The target is a YjgF-like protein from a fungus of the order Agaricales. Its site is a largely helical surface where charged side chains lie among hydrophobic ones, and the binder is a 116-residue nanobody. Structures and outcomes here are all predictions, and no binding has been measured.

Target sequence: MSTTPTQRHKTSNPYEDKFGYSRAVRKGPFIFVSGTTSIDTSSSSSSSGGTGKVLHPKSAYEQTLVIFSEIVLAIEALGGTKADVVRLRMFVKEEKDGEGVSRALKEFFGSVAPAATMVFGLGFVNPDMKVEIEADAVVL

Starting nanobody: QVQLVESGGGLVRTGGSLRLSCAASGSDLRILLVKWYRQAPGLQREWIATIVLSGRANYASSVEGRFTGSRENEETVYLYLNNLEPEDTAVYYCEVNLYGQADNYWGQGTQVTVSS

A model of the two together, with the target as the first chain:
Amino acid sequence: MSTTPTQRHKTSNPYEDKFGYSRAVRKGPFIFVSGTTSIDTSSSSSSSGGTGKVLHPKSAYEQTLVIFSEIVLAIEALGGTKADVVRLRMFVKEEKDGEGVSRALKEFFGSVAPAATMVFGLGFVNPDMKVEIEADAVVL
Amino acid sequence: QVQLVESGGGLVRTGGSLRLSCAASGSDLRILLVKWYRQAPGLQREWIATIVLSGRANYASSVEGRFTGSRENEETVYLYLNNLEPEDTAVYYCEVNLYGQADNYWGQGTQVTVSS
């Protein structure tokens, strides 16, 4: 019998149910947020070529700010806060987009200063996606 | 200078409604994210809602279903307080993140008083 039940947060994104994943998962003090993009959550998105509106298609900076705010919502749904974020992994399509992502990171999370990784040269299912970010948080 | 103003508080009867607003003023200010808090006398400040860029929101269980956040525009966010009860009496604060700003900003608060 587990003393630390798993909590799951799902959004209106229909692919979470279709493919069997959650926006975020909590086990004990640990919260894990799935790779998040700047997709408008009022419309469908699909990893196999469905459509969804990418917010701010021309700005990695603004896409990253949208992504960070969605990550905060997911963490809050599971009882955490922005300050509980300890790890970000930022997957960026092109090296030229790195400055905007780094600027957004400093502005949004500078007071938290999480551990961070940025990787370039990635393809995404929607050509307008410049950034995808996953996050880990620890609530003590 | 960034100035953040909460407004819309007041005295209301049990079951009544209010609309709170959180507005940033200054040149070219855009609200990225708003958190609403409240603090009743003698209690710790309580988080009650977060409204993000897309207009999506989270709520504390104590207010879910009664309070609704919405974005009017990039400079103003509302919190609609419905079916108010005496235990909702508190000073309500907003905390914001702004585009292009590293710091969070707080307002001075707006008083909500719910009478029997």

Numbering runs sequentially along each chain, not by an antibody scheme. Every swap is in the nanobody, and each trial is compared with the parent, the best design so far.

What does p.Asn58Asp do in CDR2? It is far inferior by the score. Asn58 packs against the target's Leu73 and hydrogen-bonds to its backbone, whereas the variant has no reliable pose. Aspartate probably suffers from losing the amide donor and bringing negative charge near the target's Glu76.

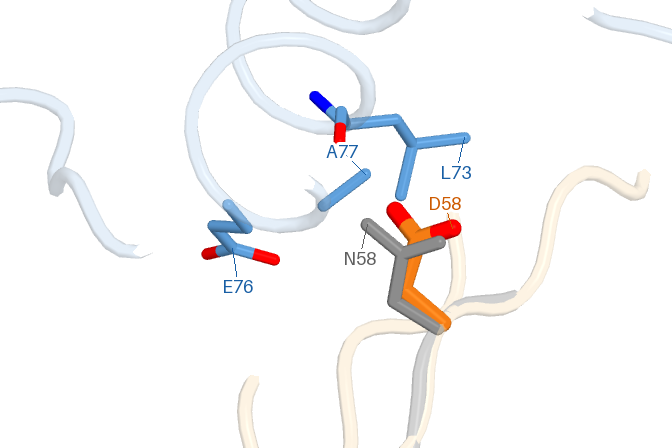
Here p.Asn58Asp is overlaid on the parent's pose near target Leu73 and Glu76, with the old side chain gray, the new one orange and target residues blue. The close-ups each come from a single predicted structure, whose polar contacts are dashed; a bond that most other predictions lack is treated as absent in the text.

How does p.Tyr99Lys + p.Ala102Thr fare in CDR3? The pair is superior by the score and becomes the parent. Position 99 shifts from the target's Glu62 and Leu65 to its Tyr61, while Thr102 rests on target Gly110, where alanine only grazed nearby residues. The binder's Asn97 gains a hydrogen bond to target Lys82, though its Leu32, Lys35 and Ser54 lose contacts. Neither swap can be credited alone.

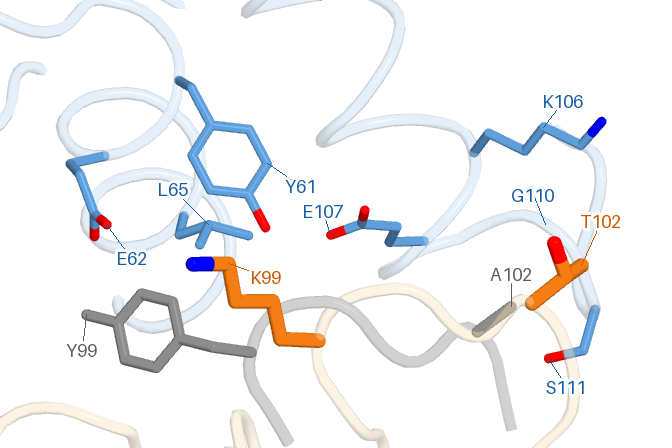
The swaps p.Tyr99Lys + p.Ala102Thr appear with target Tyr61, Glu62, Leu65 and Gly110.

What follows from p.Arg56Ile + p.Asn97Phe? It is expected to hurt badly, and no convincing complex emerges. In the parent, CDR2's Arg56 forms a salt bridge with target Glu70 and leans on target Leu73, while Asn97 bonds to target Lys82. Neither hydrophobic replacement can supply those polar links.

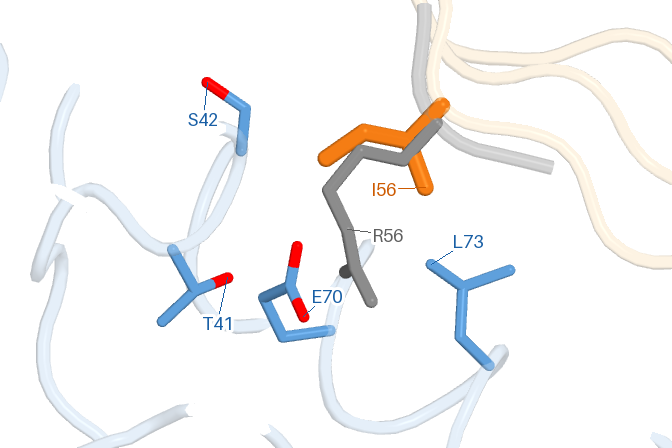
The swap p.Arg56Ile is laid onto the parent's pose beside target Glu70 and Leu73.

And p.Leu53Phe + p.Arg56Gln? This variant is much inferior by the score, with an uncertain pose. CDR2's Leu53 only brushes the target's Leu65 and Ser69. Glutamine is polar but cannot form a salt bridge with target Glu70, a plausible cost, although the phenylalanine may contribute.

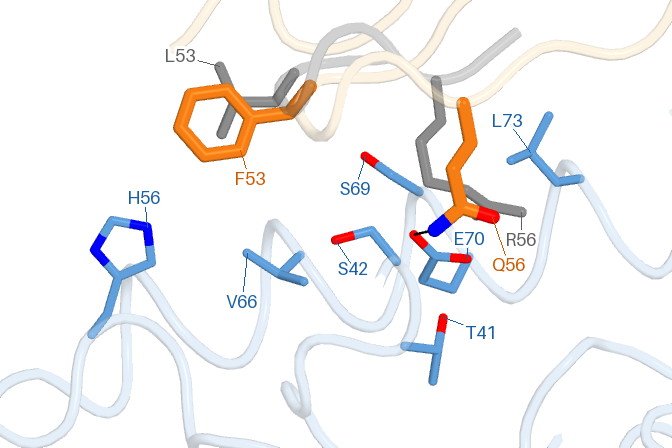
The swaps p.Leu53Phe + p.Arg56Gln are shown with target Val66, Ser69, Glu70 and Leu73.

What about p.Thr50Asn + p.Thr102Asn? The pair is expected to hurt greatly, leaving no dependable docking. CDR2's Thr50 packs on and hydrogen-bonds to target Glu76, and Thr102 sits against target Gly110. Asparagine can still hydrogen-bond, so threonine's shape may matter at either position.

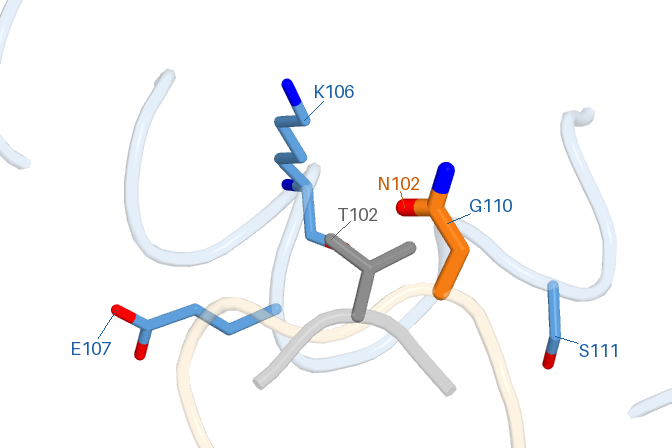
The swap p.Thr102Asn is superimposed on the parent's pose near target Lys106 and Gly110.

How does p.Arg56Val perform alone? By the score it is far inferior, and its placement is unresolved. Changing this residue is therefore enough to upset the model. Short, neutral valine presumably cannot both cover the target's Leu73 and pair with its Glu70.

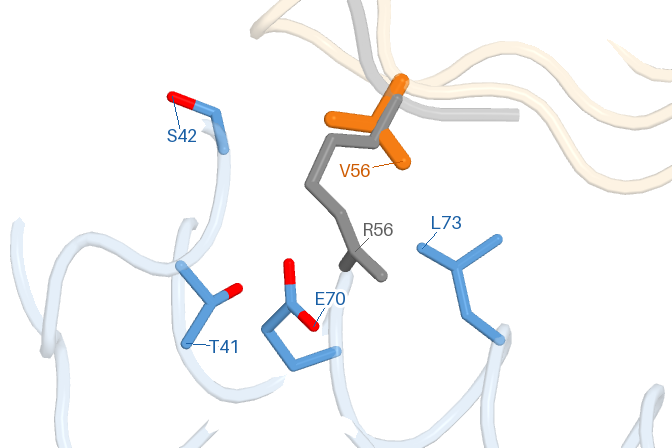
The swap p.Arg56Val is set on the parent's pose by target Glu70 and Leu73.

What happens in CDR1 with p.Arg30Ile + p.Leu33Trp? A large loss in predicted binding makes it inferior, with no trustworthy pose. Isoleucine cannot keep Arg30's salt bridge to target Glu62, and tryptophan adds bulk where Leu33 just skims target Lys82 and Phe108. Either could be responsible.

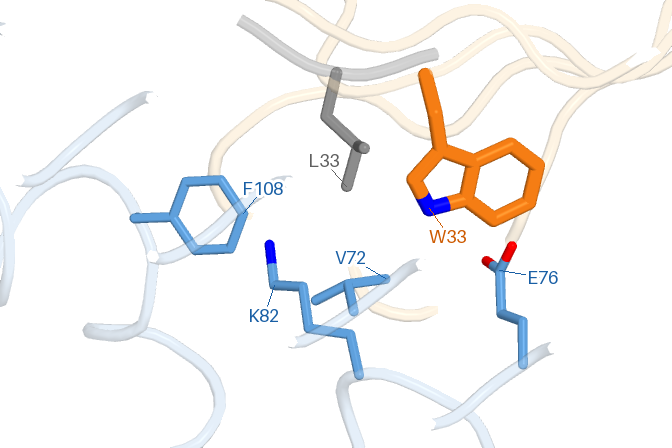
The swap p.Leu33Trp is drawn with target Val72, Lys82 and Phe108.

What does CDR2 make of p.Val52Ser? The swap is expected to hurt. Like valine, serine packs on the target's Ser69 and Leu73, and it adds a hydrogen bond to target Glu70. The binder's Lys35, Thr50 and Leu53 also gain contacts, so the contacts do not explain the decline.

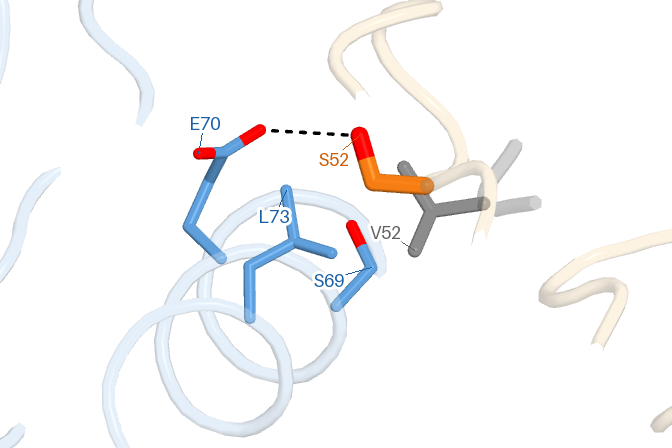
The swap p.Val52Ser appears among target Ser69, Glu70 and Leu73.

How does p.Thr50Lys turn out? It is markedly inferior by the score, and the model cannot place it with confidence. Lysine could in principle pair with target Glu76, but its long chain probably fits poorly where compact threonine packs and hydrogen-bonds.

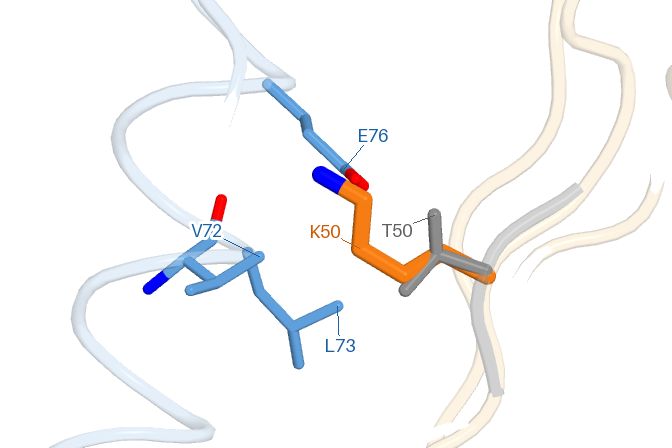
The swap p.Thr50Lys is overlaid on the parent's pose near target Leu73 and Glu76.

What comes of p.Asn58Val + p.Gly100Lys? Together they are expected to hurt severely, giving no settled pose. Valine cannot reproduce Asn58's hydrogen bonds to target Glu76 and the Leu73 backbone. CDR3's Gly100 bonds through its backbone to target Glu107, an approach that a side chain might disturb.

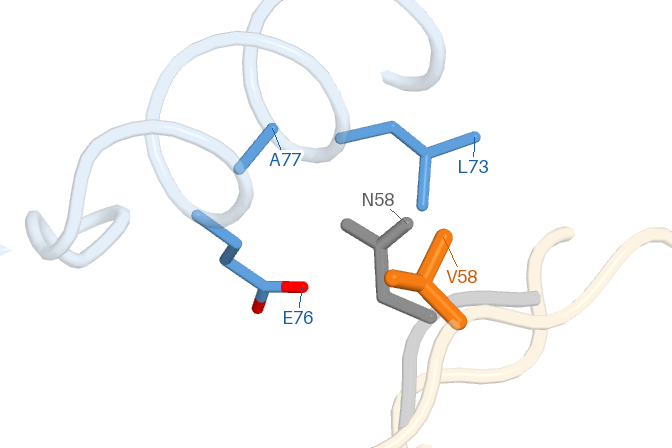
The swap p.Asn58Val is placed on the parent's pose beside target Leu73, Glu76 and Ala77.

What is the effect of p.Ala57Leu in CDR2? The result is far inferior by the score. Both side chains scarcely meet the target's Leu73, but the binder's neighbouring Asn58 loses its hydrogen bond to target Glu76. The extra bulk may disturb the loop without adding useful packing.

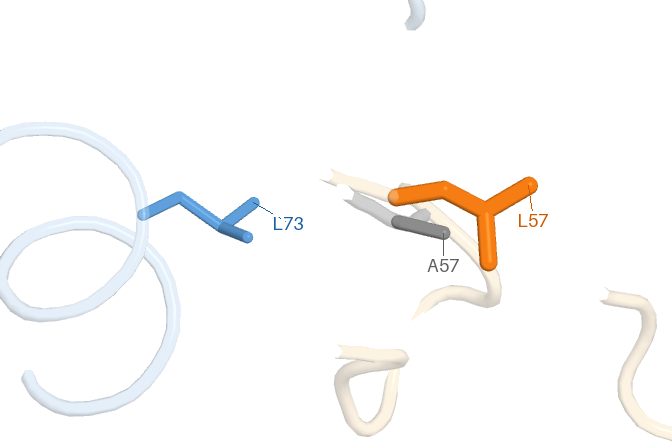
The swap p.Ala57Leu is shown next to target Leu73.

Where does p.Leu33Phe + p.Thr50Asp lead? The pair is expected to hurt substantially, and its docking is unreliable. Aspartate replaces the hydroxyl bonded to target Glu76 with a like charge, probably causing repulsion. The larger ring near target Phe108 may share the blame.

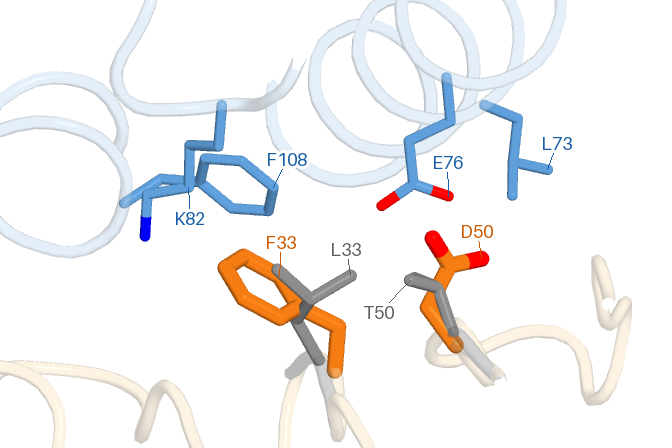
The swaps p.Leu33Phe + p.Thr50Asp are laid onto the parent's pose with target Glu76, Lys82 and Phe108.

And p.Asn58Leu + p.Asn104His? The score marks it as greatly inferior, with no credible pose. Leucine resembles Asn58 in size but cannot hydrogen-bond to the target's Glu76 or Leu73 backbone. CDR3's Asn104 lies only lightly against target Lys82 and Ser111, and histidine's role is not isolated.

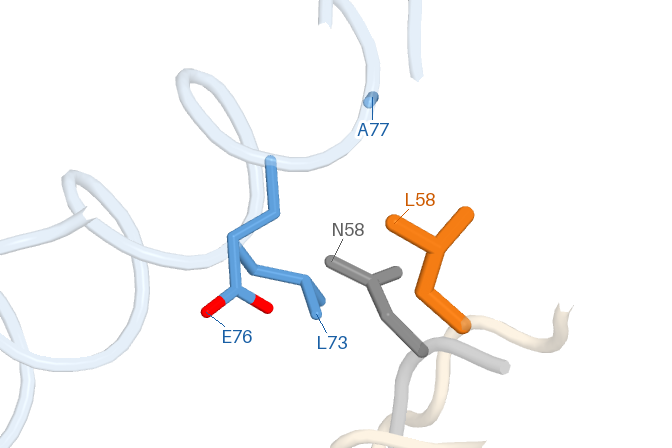
The swap p.Asn58Leu appears with target Leu73, Glu76 and Ala77.

How does p.Arg30Tyr + p.Ala57Asp compare? It is expected to hurt considerably, and the arrangement of the chains is uncertain. Tyrosine lacks the charge for Arg30's salt bridge with target Glu62, while aspartate puts charge where alanine grazes the target's hydrophobic Leu73. Their effects cannot be separated.

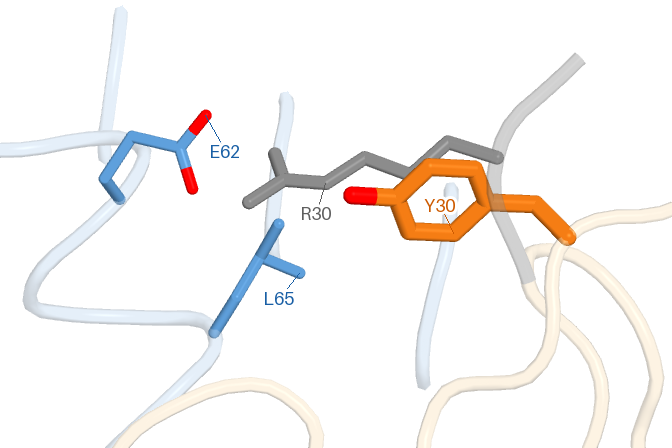
The swap p.Arg30Tyr is drawn beside target Glu62 and Leu65.

What does p.Val52Thr bring? It is expected to help and is carried forward. Packing on the target's Ser69 and Leu73 persists, the binder's Arg56 adds packing on target Glu70, and its Asn104 gains a hydrogen bond to target Ser111. Threonine keeps the branched shape that serine lacks, which may explain why only one of these hydroxyl-bearing residues is favored.

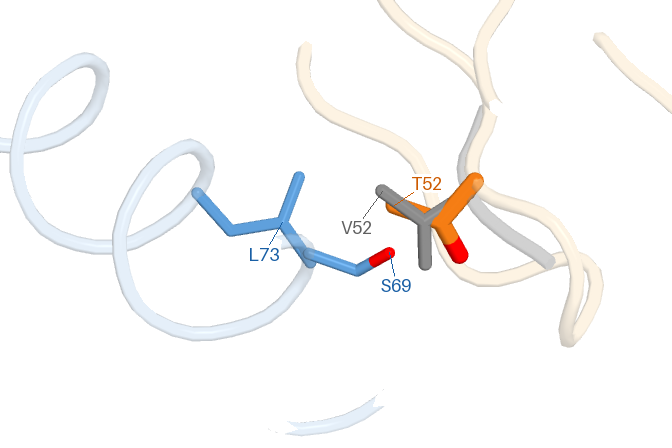
The swap p.Val52Thr is shown against target Ser69 and Leu73.

What about p.Leu33Met + p.Gln101Glu? By the score, this is far inferior to the new parent. Position 33 leaves the target's Phe108 for its Ser69 and Val72, while position 101 in CDR3 stays marginal, now with a like charge beside target Glu107. The binder's Lys35 and Thr50 gain contacts, but its Trp47 and Asn58 lose theirs with target Glu76, and its Asn104 releases target Ser111. The rearrangement apparently costs more than it returns.

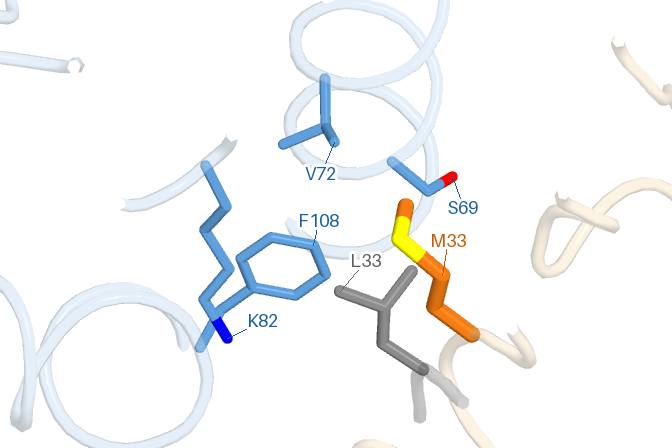
The swap p.Leu33Met appears with target Ser69, Val72 and Phe108.

How does p.Arg56Tyr + p.Ala57Asn fare? It is expected to hurt heavily, with no firm pose. Tyrosine might cover target Leu73 but cannot replace the salt bridge to target Glu70. Asparagine also enlarges position 57, which hardly contacts the target in the parent.

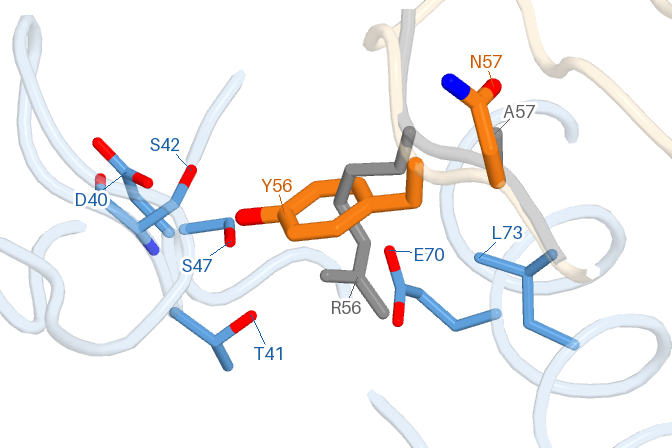
The swaps p.Arg56Tyr + p.Ala57Asn are overlaid on the parent's pose near target Thr41, Glu70 and Leu73.

What results from p.Leu53Ile + p.Asn104Asp? The pair is far superior by the score and is kept. Isoleucine packs on target Leu65 as leucine does. Aspartate retains the hydrogen bond to target Ser111 and adds a salt bridge to target Lys82. That charge pair is an appealing explanation, but neither swap is tested alone.

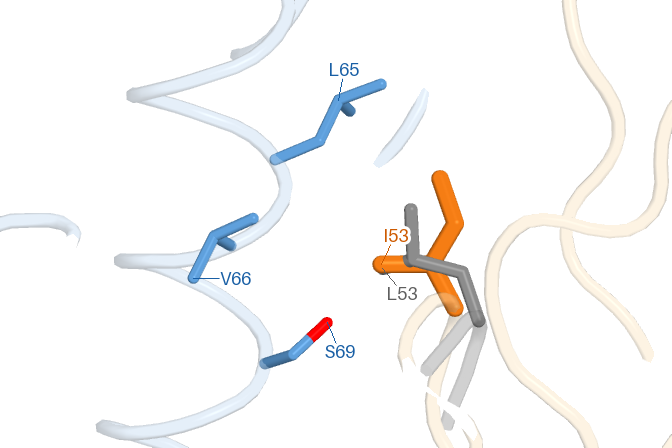
The swap p.Leu53Ile is drawn with target Leu65, Val66 and Ser69.

The best design overall is p.Val52Thr + p.Leu53Ile + p.Tyr99Lys + p.Ala102Thr + p.Asn104Asp. It is far superior to the start by the score, and its interface is confidently predicted.

Final nanobody: QVQLVESGGGLVRTGGSLRLSCAASGSDLRILLVKWYRQAPGLQREWIATITISGRANYASSVEGRFTGSRENEETVYLYLNNLEPEDTAVYYCEVNLKGQTDDYWGQGTQVTVSS

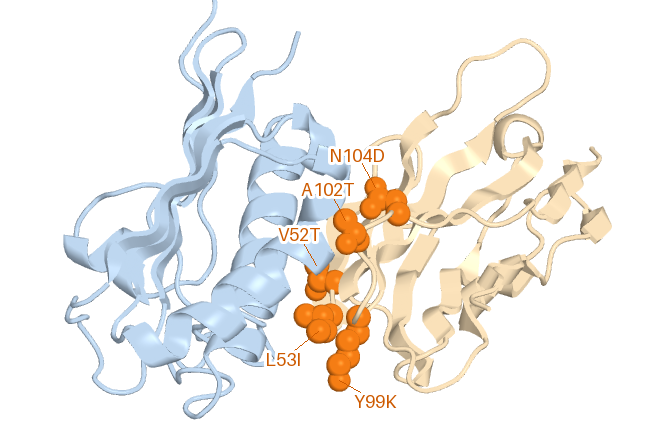
The whole final complex has the target in pale blue, the nanobody in pale orange and side chains differing from the start as orange spheres.

The predictions favor a closely fitted CDR2 along the target's Glu70, Leu73 and Glu76. That means a long cation at binder position 56, an amide at 58, compact threonines at 50 and 52, and a small residue at 57. Single swaps support these preferences, while evidence elsewhere comes from paired swaps and modelled contacts.

Around that core, the favored binder pairs Arg30 with target Glu62, sets Leu32 and Ile53 on target Leu65, and packs Leu33 on target Phe108 and framework Trp47 on target Glu76. In CDR3, Asn97 and Asp104 engage target Lys82, the Gly100 backbone bonds to target Glu107, and Thr102 rests on target Lys106 and Gly110. The predictions argue against removing the charge at binder position 56, placing acids near target Glu76, enlarging positions 50 or 57, and trimming position 52 to serine.